The target is a putative pre-16S rRNA nuclease from an Acidobacteriota bacterium.

Target sequence: MRWLSLDHGTKRLGLAVCDPSEFLFTPKGVWSMEESPILPRLVQFCHEEGIQALCVGFPEHQDGSPSLTAPAAEAFANELARVTGLPLCMIGEHLTSAMAETRMREEGVPAGQFSKWIDAYAAMILLEECVGERRREGRPLDQI

Starting minibinder sequence: NEEEEELIEIEARLLLKHFERIGKNPKEAKKALREFIEENEEYSPRTKKLIEKVRRLLDRVEKEERKKKRR

Folding the sequences together gives this model.
């Protein structure tokens, strides 16, 4: 499936996608949550890009306790899924910012660009984890 | 506009790094490389060198496919 992954923040939204074969994962941008109606823009993006499934991250504390921003991410994800009609996967964010910085460094992104693109790379990492978990869980669970 | 150029450069680098995986899905990789090039063919001098590298990668993928058909 061609997934859209979102790293939801109060001010910024990180975007990443994958190809229909779930082989190539690409950061697609960081959008302001404050400058325009975000849901109509996302609906149009999903249509134009042929998105078939949604992945939305929710922030967690390392001890597994709910973050104060987790309810906002969940409400956002549910509304997007409702208006697009697309299947939704929620995934917990663990060490995602540190992994995003490491990935950008490995991929030769100039250090001066890290703060600009970190949320898009975080979205890419979340999608890689989401797809990876689904592939492991897609094994026959009735074969204990 | 500067941000758009930065994203083009990021995507180009990801396509180039991903070359080792092309053997598993050459049809999808070829499609992704062609689409990227077509979307960015008339873009700025800043991105030109990276786009040319992606074009050379596409040429290699296509050459390897022709090689497999020569049997």
């Amino acid at each position: 499936m061609r997934w859209l992954s979102l790293d939801h923040g109060t001010k910024r939204l990180g975007l990443a996608v994958c190809d229909p074969s779930e082989f190539l994962f690409t950061p697609k941008g960081v959008w302001s949550m404050e400058e325009s109606p975000i849901l109509p823009r996302l609906v149009q993006f999903c249509h134009e890009e042929g998105i078939q499934a949604l992945c939305v991250g929710f922030p967690e504390h390392q001890d597994g306790s709910p973050s104060l921003t987790a309810p906002a991410a969940e409400a956002f994800a549910n509304e997007l899924a409702r208006v697009t009609g697309l299947p939704l996967c929620m995934i917990g964010e663990h060490l995602t910012s540190a992994m995003a910085e490491t990935r950008m460094r490995e991929e030769g992104v100039p250090a001066g660009q890290f703060s600009k693109w970190i949320d898009a790379y975080a979205a890419m990492i979340l999608l890689e984890e989401c797809v990876g978990e689904r592939r492991r869980e897609g094994r026959p669970l009735d074969q204990i | 506009n500067e941000e758009e150029e930065e994203l083009i450069e990021i995507e180009a680098r990801l396509l180039l790094k991903h070359f080792e995986r092309i053997g598993k899905n050459p049809k999808e990789a070829k499609k992704a490389l062609r689409e990227f090039i077509e979307e960015n063919e008339e873009y700025s001098p800043r991105t030109k060198k990276l786009i040319e590298k992606v074009r050379r990668l596409l040429d290699r993928v296509e050459k390897e496919e022709r090689k497999k058909k020569r049997r």

All structures and all effects of sequence changes described here are computed predictions, not measurements.

## Mutant 1

With the binder swaps His18Thr and Ala29Met, this mutant is predicted to bind much more weakly than the starting design. His18, on helix 1, originally lies against target Phe23 and Leu24 and hydrogen-bonds to the Phe23 backbone, while Ala29, on helix 2, has no stable contact. The shorter threonine may not reach that backbone, but the mutant cannot be placed reliably on the target, so its contacts are unknown.

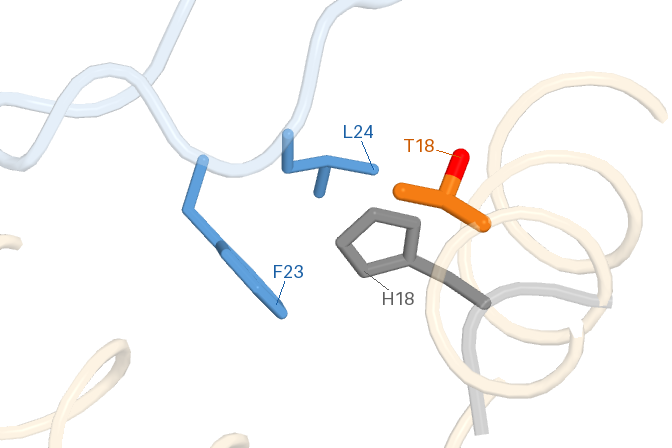
His18Thr beside target Phe23 and Leu24, with the old side chain in gray, the new one in orange and target residues in blue. The close-ups each come from a single predicted structure, whose polar contacts are dashed; a bond that most other predictions lack is treated as absent in the text.

## Mutant 2

Leu7Gln, Ile22Asp and Arg56Ala together are predicted to weaken binding. On helix 1, Leu7 rests against target Lys28, Gly29 and Trp117, and Ile22 grazes target Phe23; Arg56, on helix 3, has no consistent partner. Making two hydrophobic residues polar could cost packing, although no dependable model of the complex confirms this.

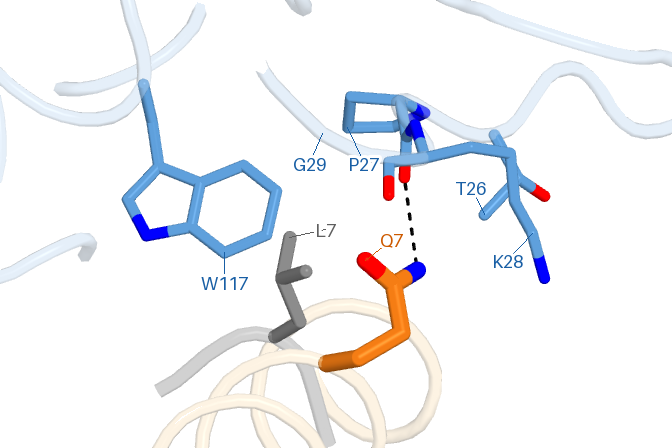
Leu7Gln near target Pro27, Lys28, Gly29 and Trp117.

## Mutant 3

The helix 1 swaps Glu6Trp, Ile10Val and His18Trp give a mutant predicted to bind far worse. In the starting design, Glu6 forms a salt bridge with target Lys116 and a hydrogen bond to Trp117, and Ile10 meets target Trp117 and Tyr121. Tryptophan cannot supply that salt bridge, and its bulk may fit poorly at either position. The new binding mode is uncertain.

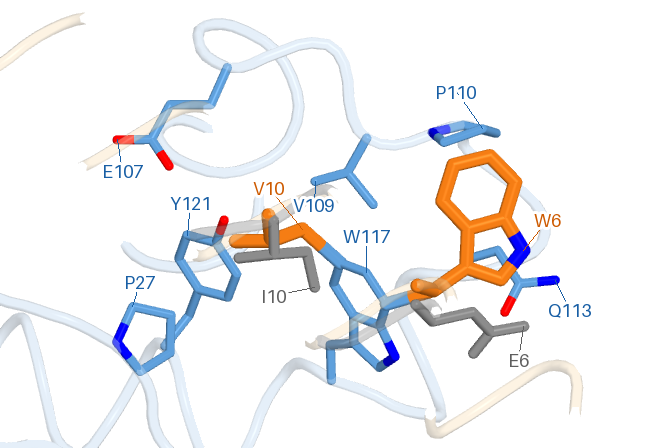
Glu6Trp and Ile10Val near target Gln113, Trp117 and Tyr121.

## Mutant 4

Combining Leu7Ala, Leu14Tyr and Asn25Arg is predicted to weaken binding greatly. Leu14, on helix 1, normally touches target Thr26, Pro27 and Glu107, and the binder's loop residue Asn25 touches target Phe23. Alanine may leave a gap by target Trp117 while tyrosine crowds its neighbours, but without a credible placement this remains conjecture.

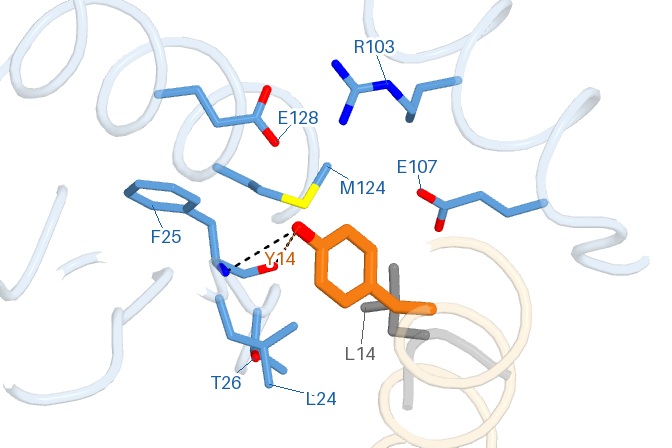
Leu14Tyr among target Thr26, Glu107 and Met124.

## Mutant 5

A binder carrying Glu3Met, Arg21Lys and Glu28Asp is predicted to bind much worse. Beforehand, Glu3 leans on target Trp117, Glu28 on helix 2 hydrogen-bonds to target Ser21, and Arg21 has no lasting contact. Aspartate keeps the charge with less reach, which might break the hydrogen bond, though the new contacts cannot be established.

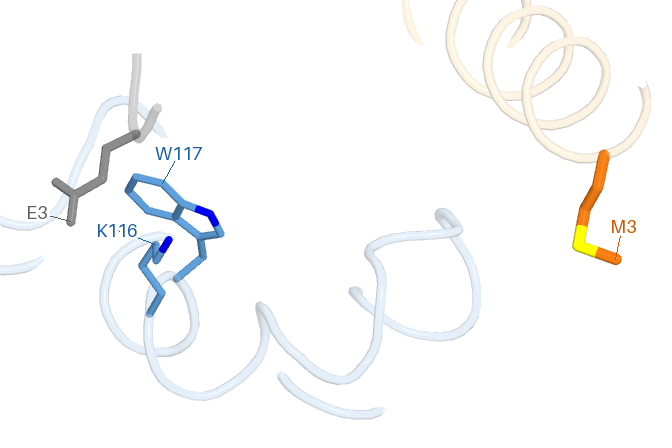
Glu3Met, overlaid on the earlier design's pose, beside target Lys116 and Trp117.

## Mutant 6

Leu14Val with Ala29Met is predicted to weaken binding sharply. Valine is shorter than leucine and less suited to a helix, so it might lose the contacts with target Thr26, Pro27 and Glu107. Methionine adds bulk where there was no regular contact. The complex is too uncertain to separate these effects.

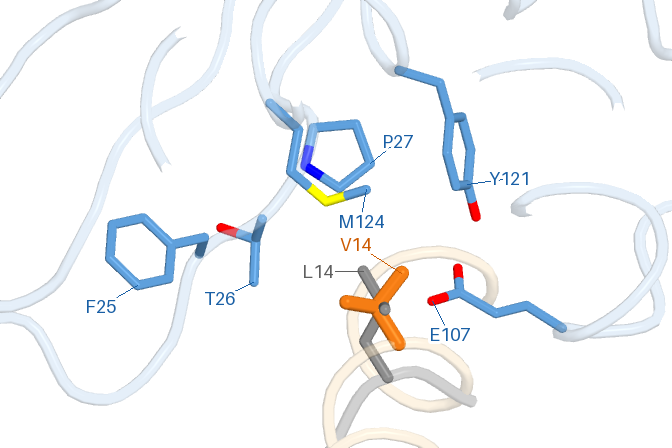
Leu14Val near target Thr26, Pro27 and Glu107.

## Mutant 7

After Glu3Tyr, Glu11Gln and Arg13Gln, the binder is predicted to bind far more weakly. These swaps remove charges from helix 1, where Glu3 meets target Trp117, Glu11 meets target Thr26, and Arg13 brushes target Glu107, Gly108 and Pro110. No trustworthy arrangement emerges, and the old contacts do not single out a cause.

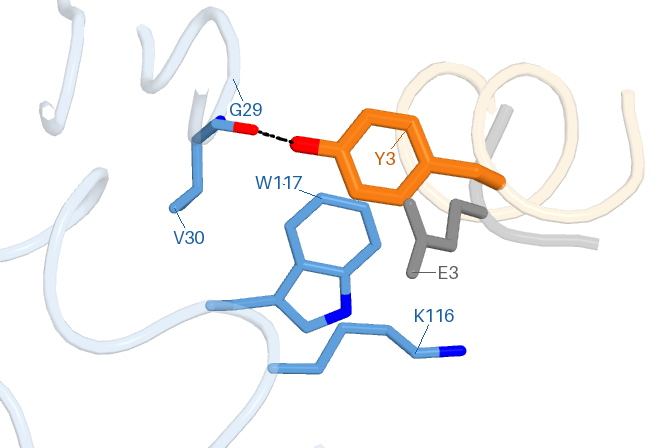
Glu3Tyr beside target Lys116 and Trp117.

## Mutant 8

Leu7Ala, Glu11Asp and Glu28Phe yield a mutant predicted to bind much worse. The first two shorten side chains that reach target Trp117 and Thr26, respectively, and phenylalanine cannot reproduce the hydrogen bond to target Ser21. Any of these losses could contribute, as the mutant's position on the target is unresolved.

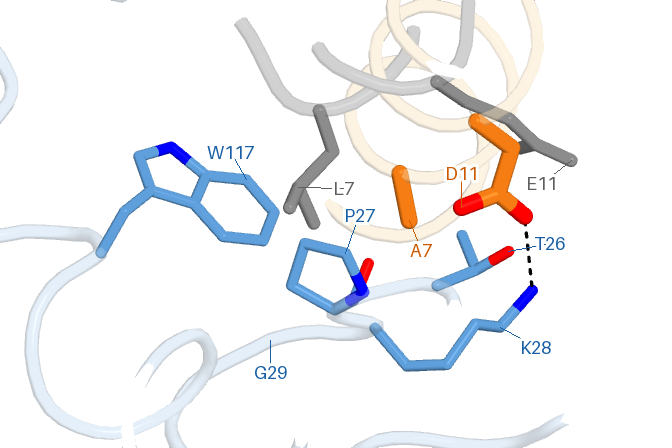
Leu7Ala and Glu11Asp near target Thr26, Lys28 and Trp117.

## Mutant 9

The set Glu11Tyr, Leu15Ala and Ile22Val is predicted to weaken binding substantially, so the starting design is still the best design so far. Tyrosine puts a large ring where Glu11 met target Thr26, while the other swaps trim side chains that only just reach target Leu24 and Phe23. Poorer shape matching is plausible, but there is no reliable complex to inspect.

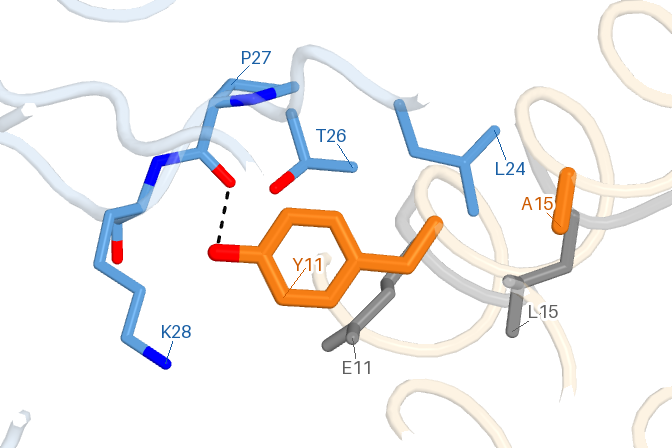
Glu11Tyr and Leu15Ala near target Leu24, Thr26 and Lys28.

## Mutant 10

With His18Thr, Ile22His and Ala32Val, the binder is predicted to bind much more tightly. Thr18 gives up the backbone hydrogen bond but stays against target Phe23, and His22 engages that ring where isoleucine only skimmed it. On helix 2, Val32 turns a marginal contact with target Leu24 into packing against Asp19, Phe23 and Leu24. Binder Ala29 also meets target Phe23, while binder Asn25 leaves it and Leu7 loses target Gly29.

Better enclosure of this hydrophobic target loop probably outweighs the losses, though no single swap can be credited. His18Thr also appears in mutant 1, suggesting that its companions matter. All three swaps are carried forward in the best design so far.

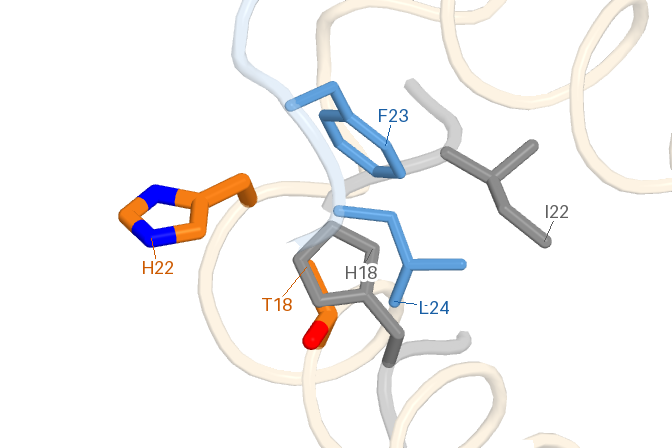
His18Thr and Ile22His beside target Phe23 and Leu24.

## Mutant 11

Adding Glu11Asp, Asn25Glu and Lys68Ala is predicted to weaken binding greatly relative to the best design so far. Asp11 still touches target Thr26, and positions 25 and 68 lack stable contacts before and after. Target Phe23 gains binder Phe19 and Lys24 as neighbours and loses binder Glu28. These modest shifts do not explain so large a change.

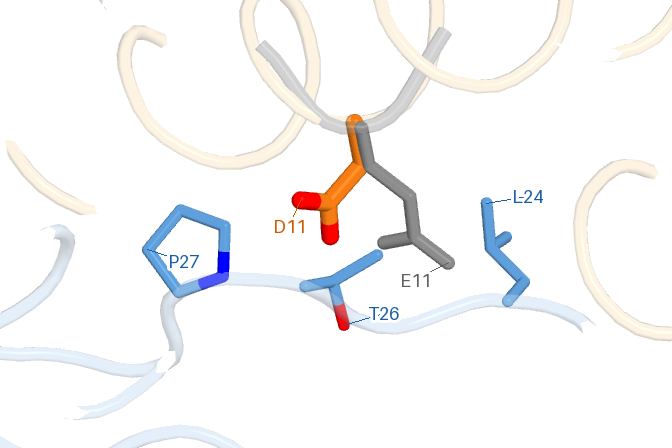
Glu11Asp near target Leu24, Thr26 and Pro27.

## Mutant 12

The mutant with Leu7Gln, Arg13Tyr and Ala29Met is predicted to bind far worse. Before the swaps, Leu7 contacts target Lys28 and Trp117, Arg13 skirts target Glu107 and Gly108, and Ala29 contacts target Phe23. Tyrosine may suit the acidic Glu107 region less than arginine does, but an uncertain binding mode leaves the cause open.

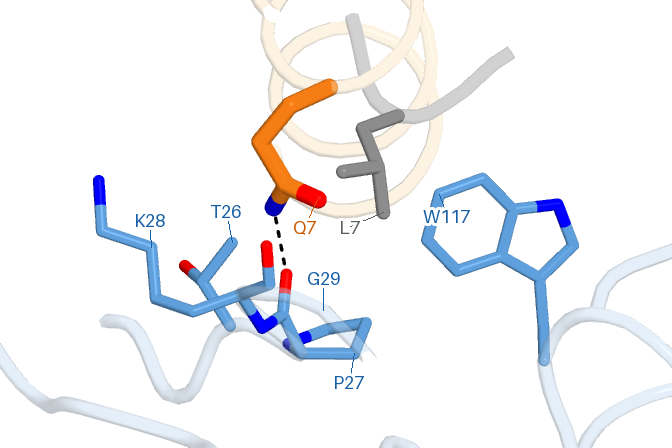
Leu7Gln beside target Pro27, Lys28 and Trp117.

## Mutant 13

Pairing Glu3Leu with Thr18Val is predicted to weaken binding markedly. Glu3 lies against target Lys116 and Trp117, and Thr18 against target Phe23. Leucine removes a negative charge near the lysine, and valine replaces threonine's hydroxyl with a methyl. One or both polar groups may be useful, although the mutant has no dependable placement.

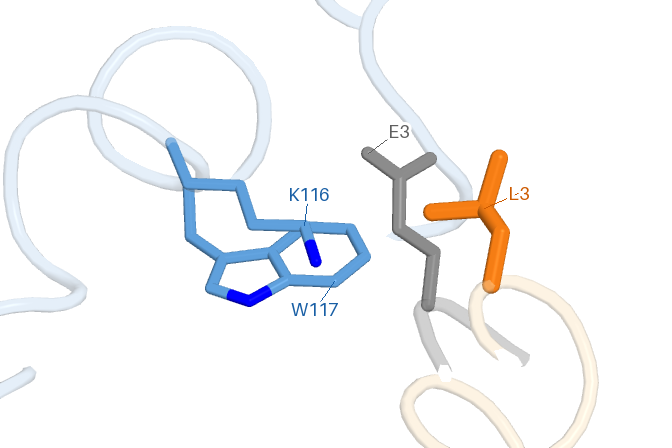
Glu3Leu beside target Lys116 and Trp117.

## Mutant 14

Leu7Asn and Leu15Val produce a binder predicted to bind much more weakly. Leu7 covers target Lys28 and Trp117, and Leu15 now sits against target Leu24. The replacements offer less hydrophobic surface and favor helices less, so packing or helix 1 itself could suffer. Their contacts cannot be assigned.

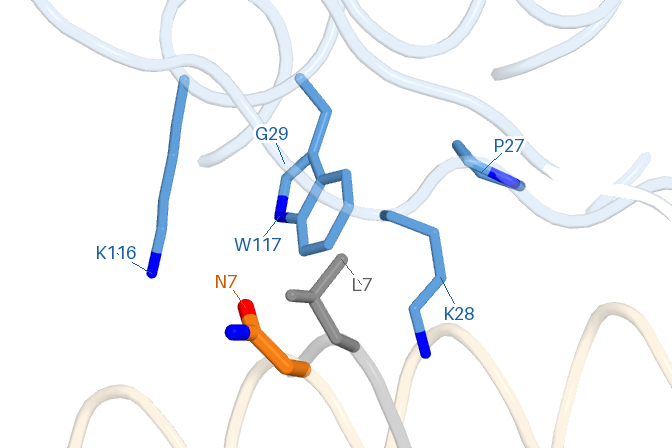
Leu7Asn near target Pro27, Lys28 and Trp117.

## Mutant 15

Together, Leu15Ile, Glu28Asp and Val32Phe are predicted to weaken binding severely. All three positions face one target loop: Leu15 meets its Leu24, Glu28 its Ser21 and Phe23, and Val32 its Asp19, Phe23 and Leu24. Phenylalanine may overfill the space that valine occupies, though no convincing complex is available to test this.

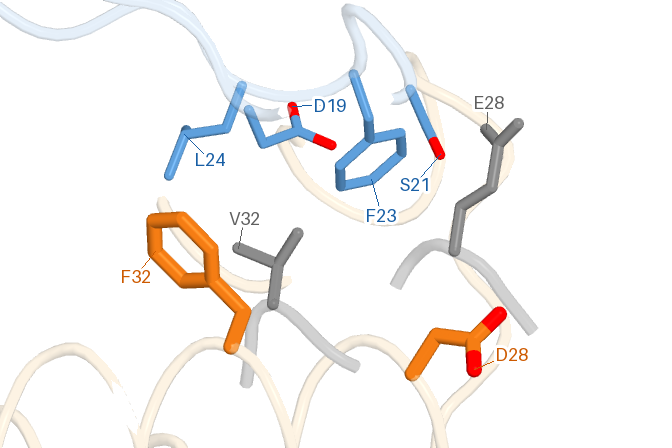
Val32Phe and Glu28Asp, overlaid on the earlier design's pose, near target Asp19, Ser21, Phe23 and Leu24.

## Mutant 16

With Glu6Lys, Arg13Lys and Phe19Leu, the binder is predicted to bind much worse, leaving mutant 10 as the best design so far. Arg13 and Phe19 make only glancing contacts, whereas Glu6 pairs with target Lys116 and hydrogen-bonds to Trp117. Repulsion between the two lysines at that former salt bridge is a reasonable suspect, but the swap is not isolated and the new geometry is unclear.

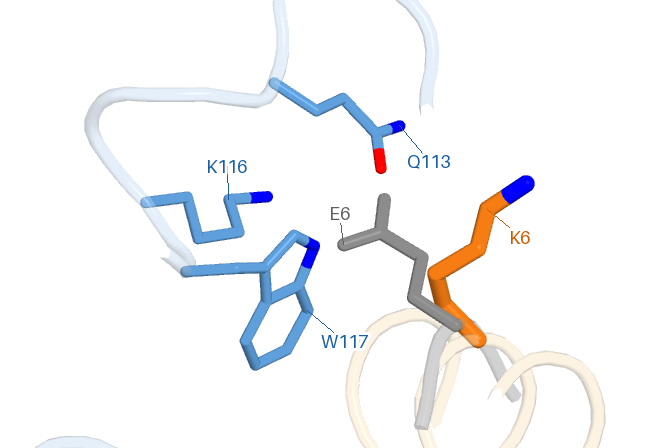
Glu6Lys beside target Gln113, Lys116 and Trp117.

## Mutant 17

Leu14Val, Glu28Lys and Ala29Met together are predicted to strengthen binding. Leu14 contacted target Thr26, Pro27, Glu107 and Met124, whereas Val14 only brushes this patch. Lys28 retains the binder's contacts with target Ser21 and Phe23, and Met29 offers that phenylalanine a longer hydrophobic side chain. Elsewhere, binder Arg13 gains a hydrogen bond to the target Gly108 backbone and contact with Val109, and binder Leu7 regains target Gly29.

The smaller valine may let helix 1 settle differently. Since Leu14Val and Ala29Met fare badly in mutant 6, the gain presumably depends on Glu28Lys, the swaps from mutant 10, or both. This becomes the best design so far.

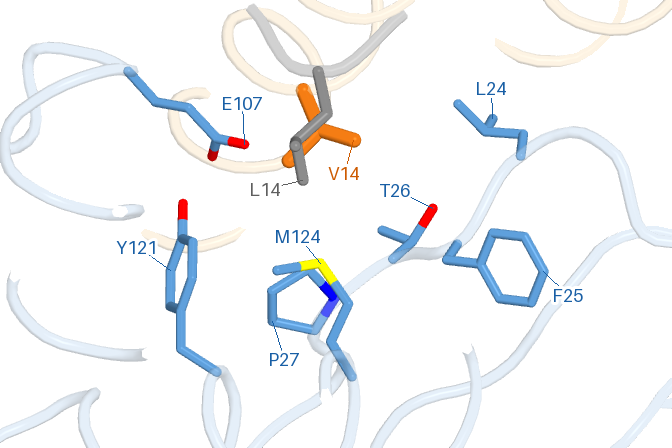
Leu14Val among target Thr26, Pro27, Glu107 and Met124.

## Mutant 18

A binder with Glu3Ala, Glu6Ala and Asn25Arg is predicted to bind more weakly, and these swaps are not kept. Both glutamates lose salt bridges to target Lys116, and Ala6 touches target Trp117 without the former hydrogen bond. Arg25 reaches target Phe23 but sits near the similarly charged target Arg135. Binder Arg21 also loses a salt bridge to target Glu107, and Leu7 its contact with target Gly29. Poorer charge pairing is the likely explanation.

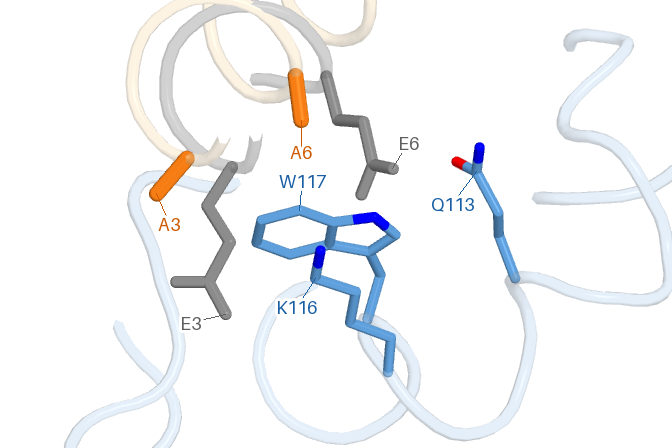
Glu6Ala and Glu3Ala near target Gln113, Lys116 and Trp117.

## Mutant 19

The mutant carrying Leu7Gln and Pro26Tyr is predicted to bind better, and both swaps are kept. Gln7 stays against target Lys28 and Trp117, loses Gly29, and adds a hydrogen bond to the target Pro27 backbone. Binder position 26, on helix 2, has no persistent contact either way, though replacing proline could affect the helix. Binder Ile10 gains target Val109, while target Trp117 loses its contact with Glu3 and its hydrogen bond with Glu6.

Glutamine seems able to combine packing with backbone recognition. However, Leu7Gln also occurs in mutants 2 and 12, both predicted to bind worse, so any benefit may depend on the surrounding sequence.

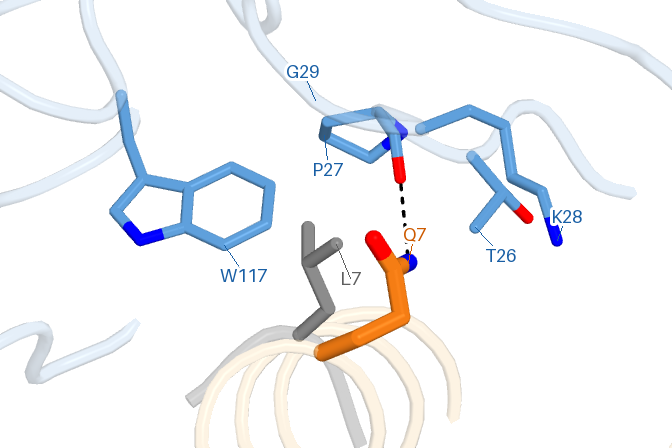
Leu7Gln among target Pro27, Lys28, Gly29 and Trp117.

## What the predictions favor

Mutant 19 is the best design overall and is predicted to bind far more tightly than the start. It carries Leu7Gln, Leu14Val, His18Thr, Ile22His, Pro26Tyr, Glu28Lys, Ala29Met and Ala32Val.

Final sequence: NEEEEEQIEIEARVLLKTFERHGKNYKKMKKVLREFIEENEEYSPRTKKLIEKVRRLLDRVEKEERKKKRR

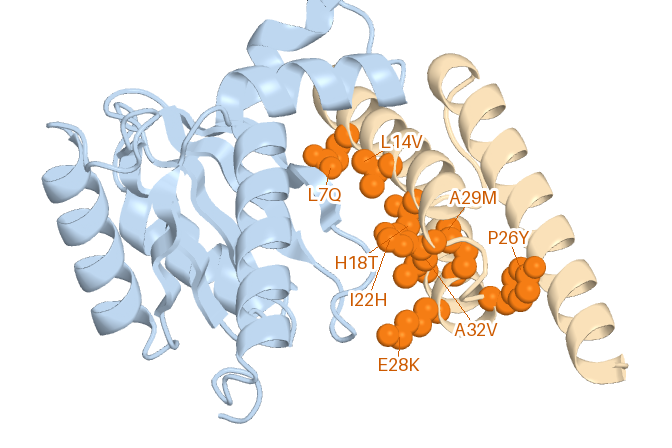
The final complex, with the target in pale blue, the binder in pale orange and side chains that differ from the start as orange spheres.

The predictions favor enclosing target Phe23 and Leu24 with a mixture of hydrophobic and polar side chains: binder Leu15, Thr18, His22, Lys28, Met29 and a compact Val32. Along the target strand, they favor Gln7 for the Pro27 backbone and Glu11 for Thr26 and a salt bridge with target Lys28, and they accommodate Val14 against Pro27. Hydrophobic Ile10 covers target Val109, Trp117 and Tyr121. Complementary charges complete the interface, with acidic Glu6 facing target Lys116, and basic Arg13, Lys17 and Arg21 facing the target stretch from Glu106 to Gly108.

The predictions disfavor combinations that remove the acid at binder position 6, replace Glu11, shorten position 7 to alanine or asparagine, or put large aromatics at 14, 18 or 32. Because every mutant carries several swaps, these preferences apply to sets of side chains, and a swap disfavored in one combination may be favored in another.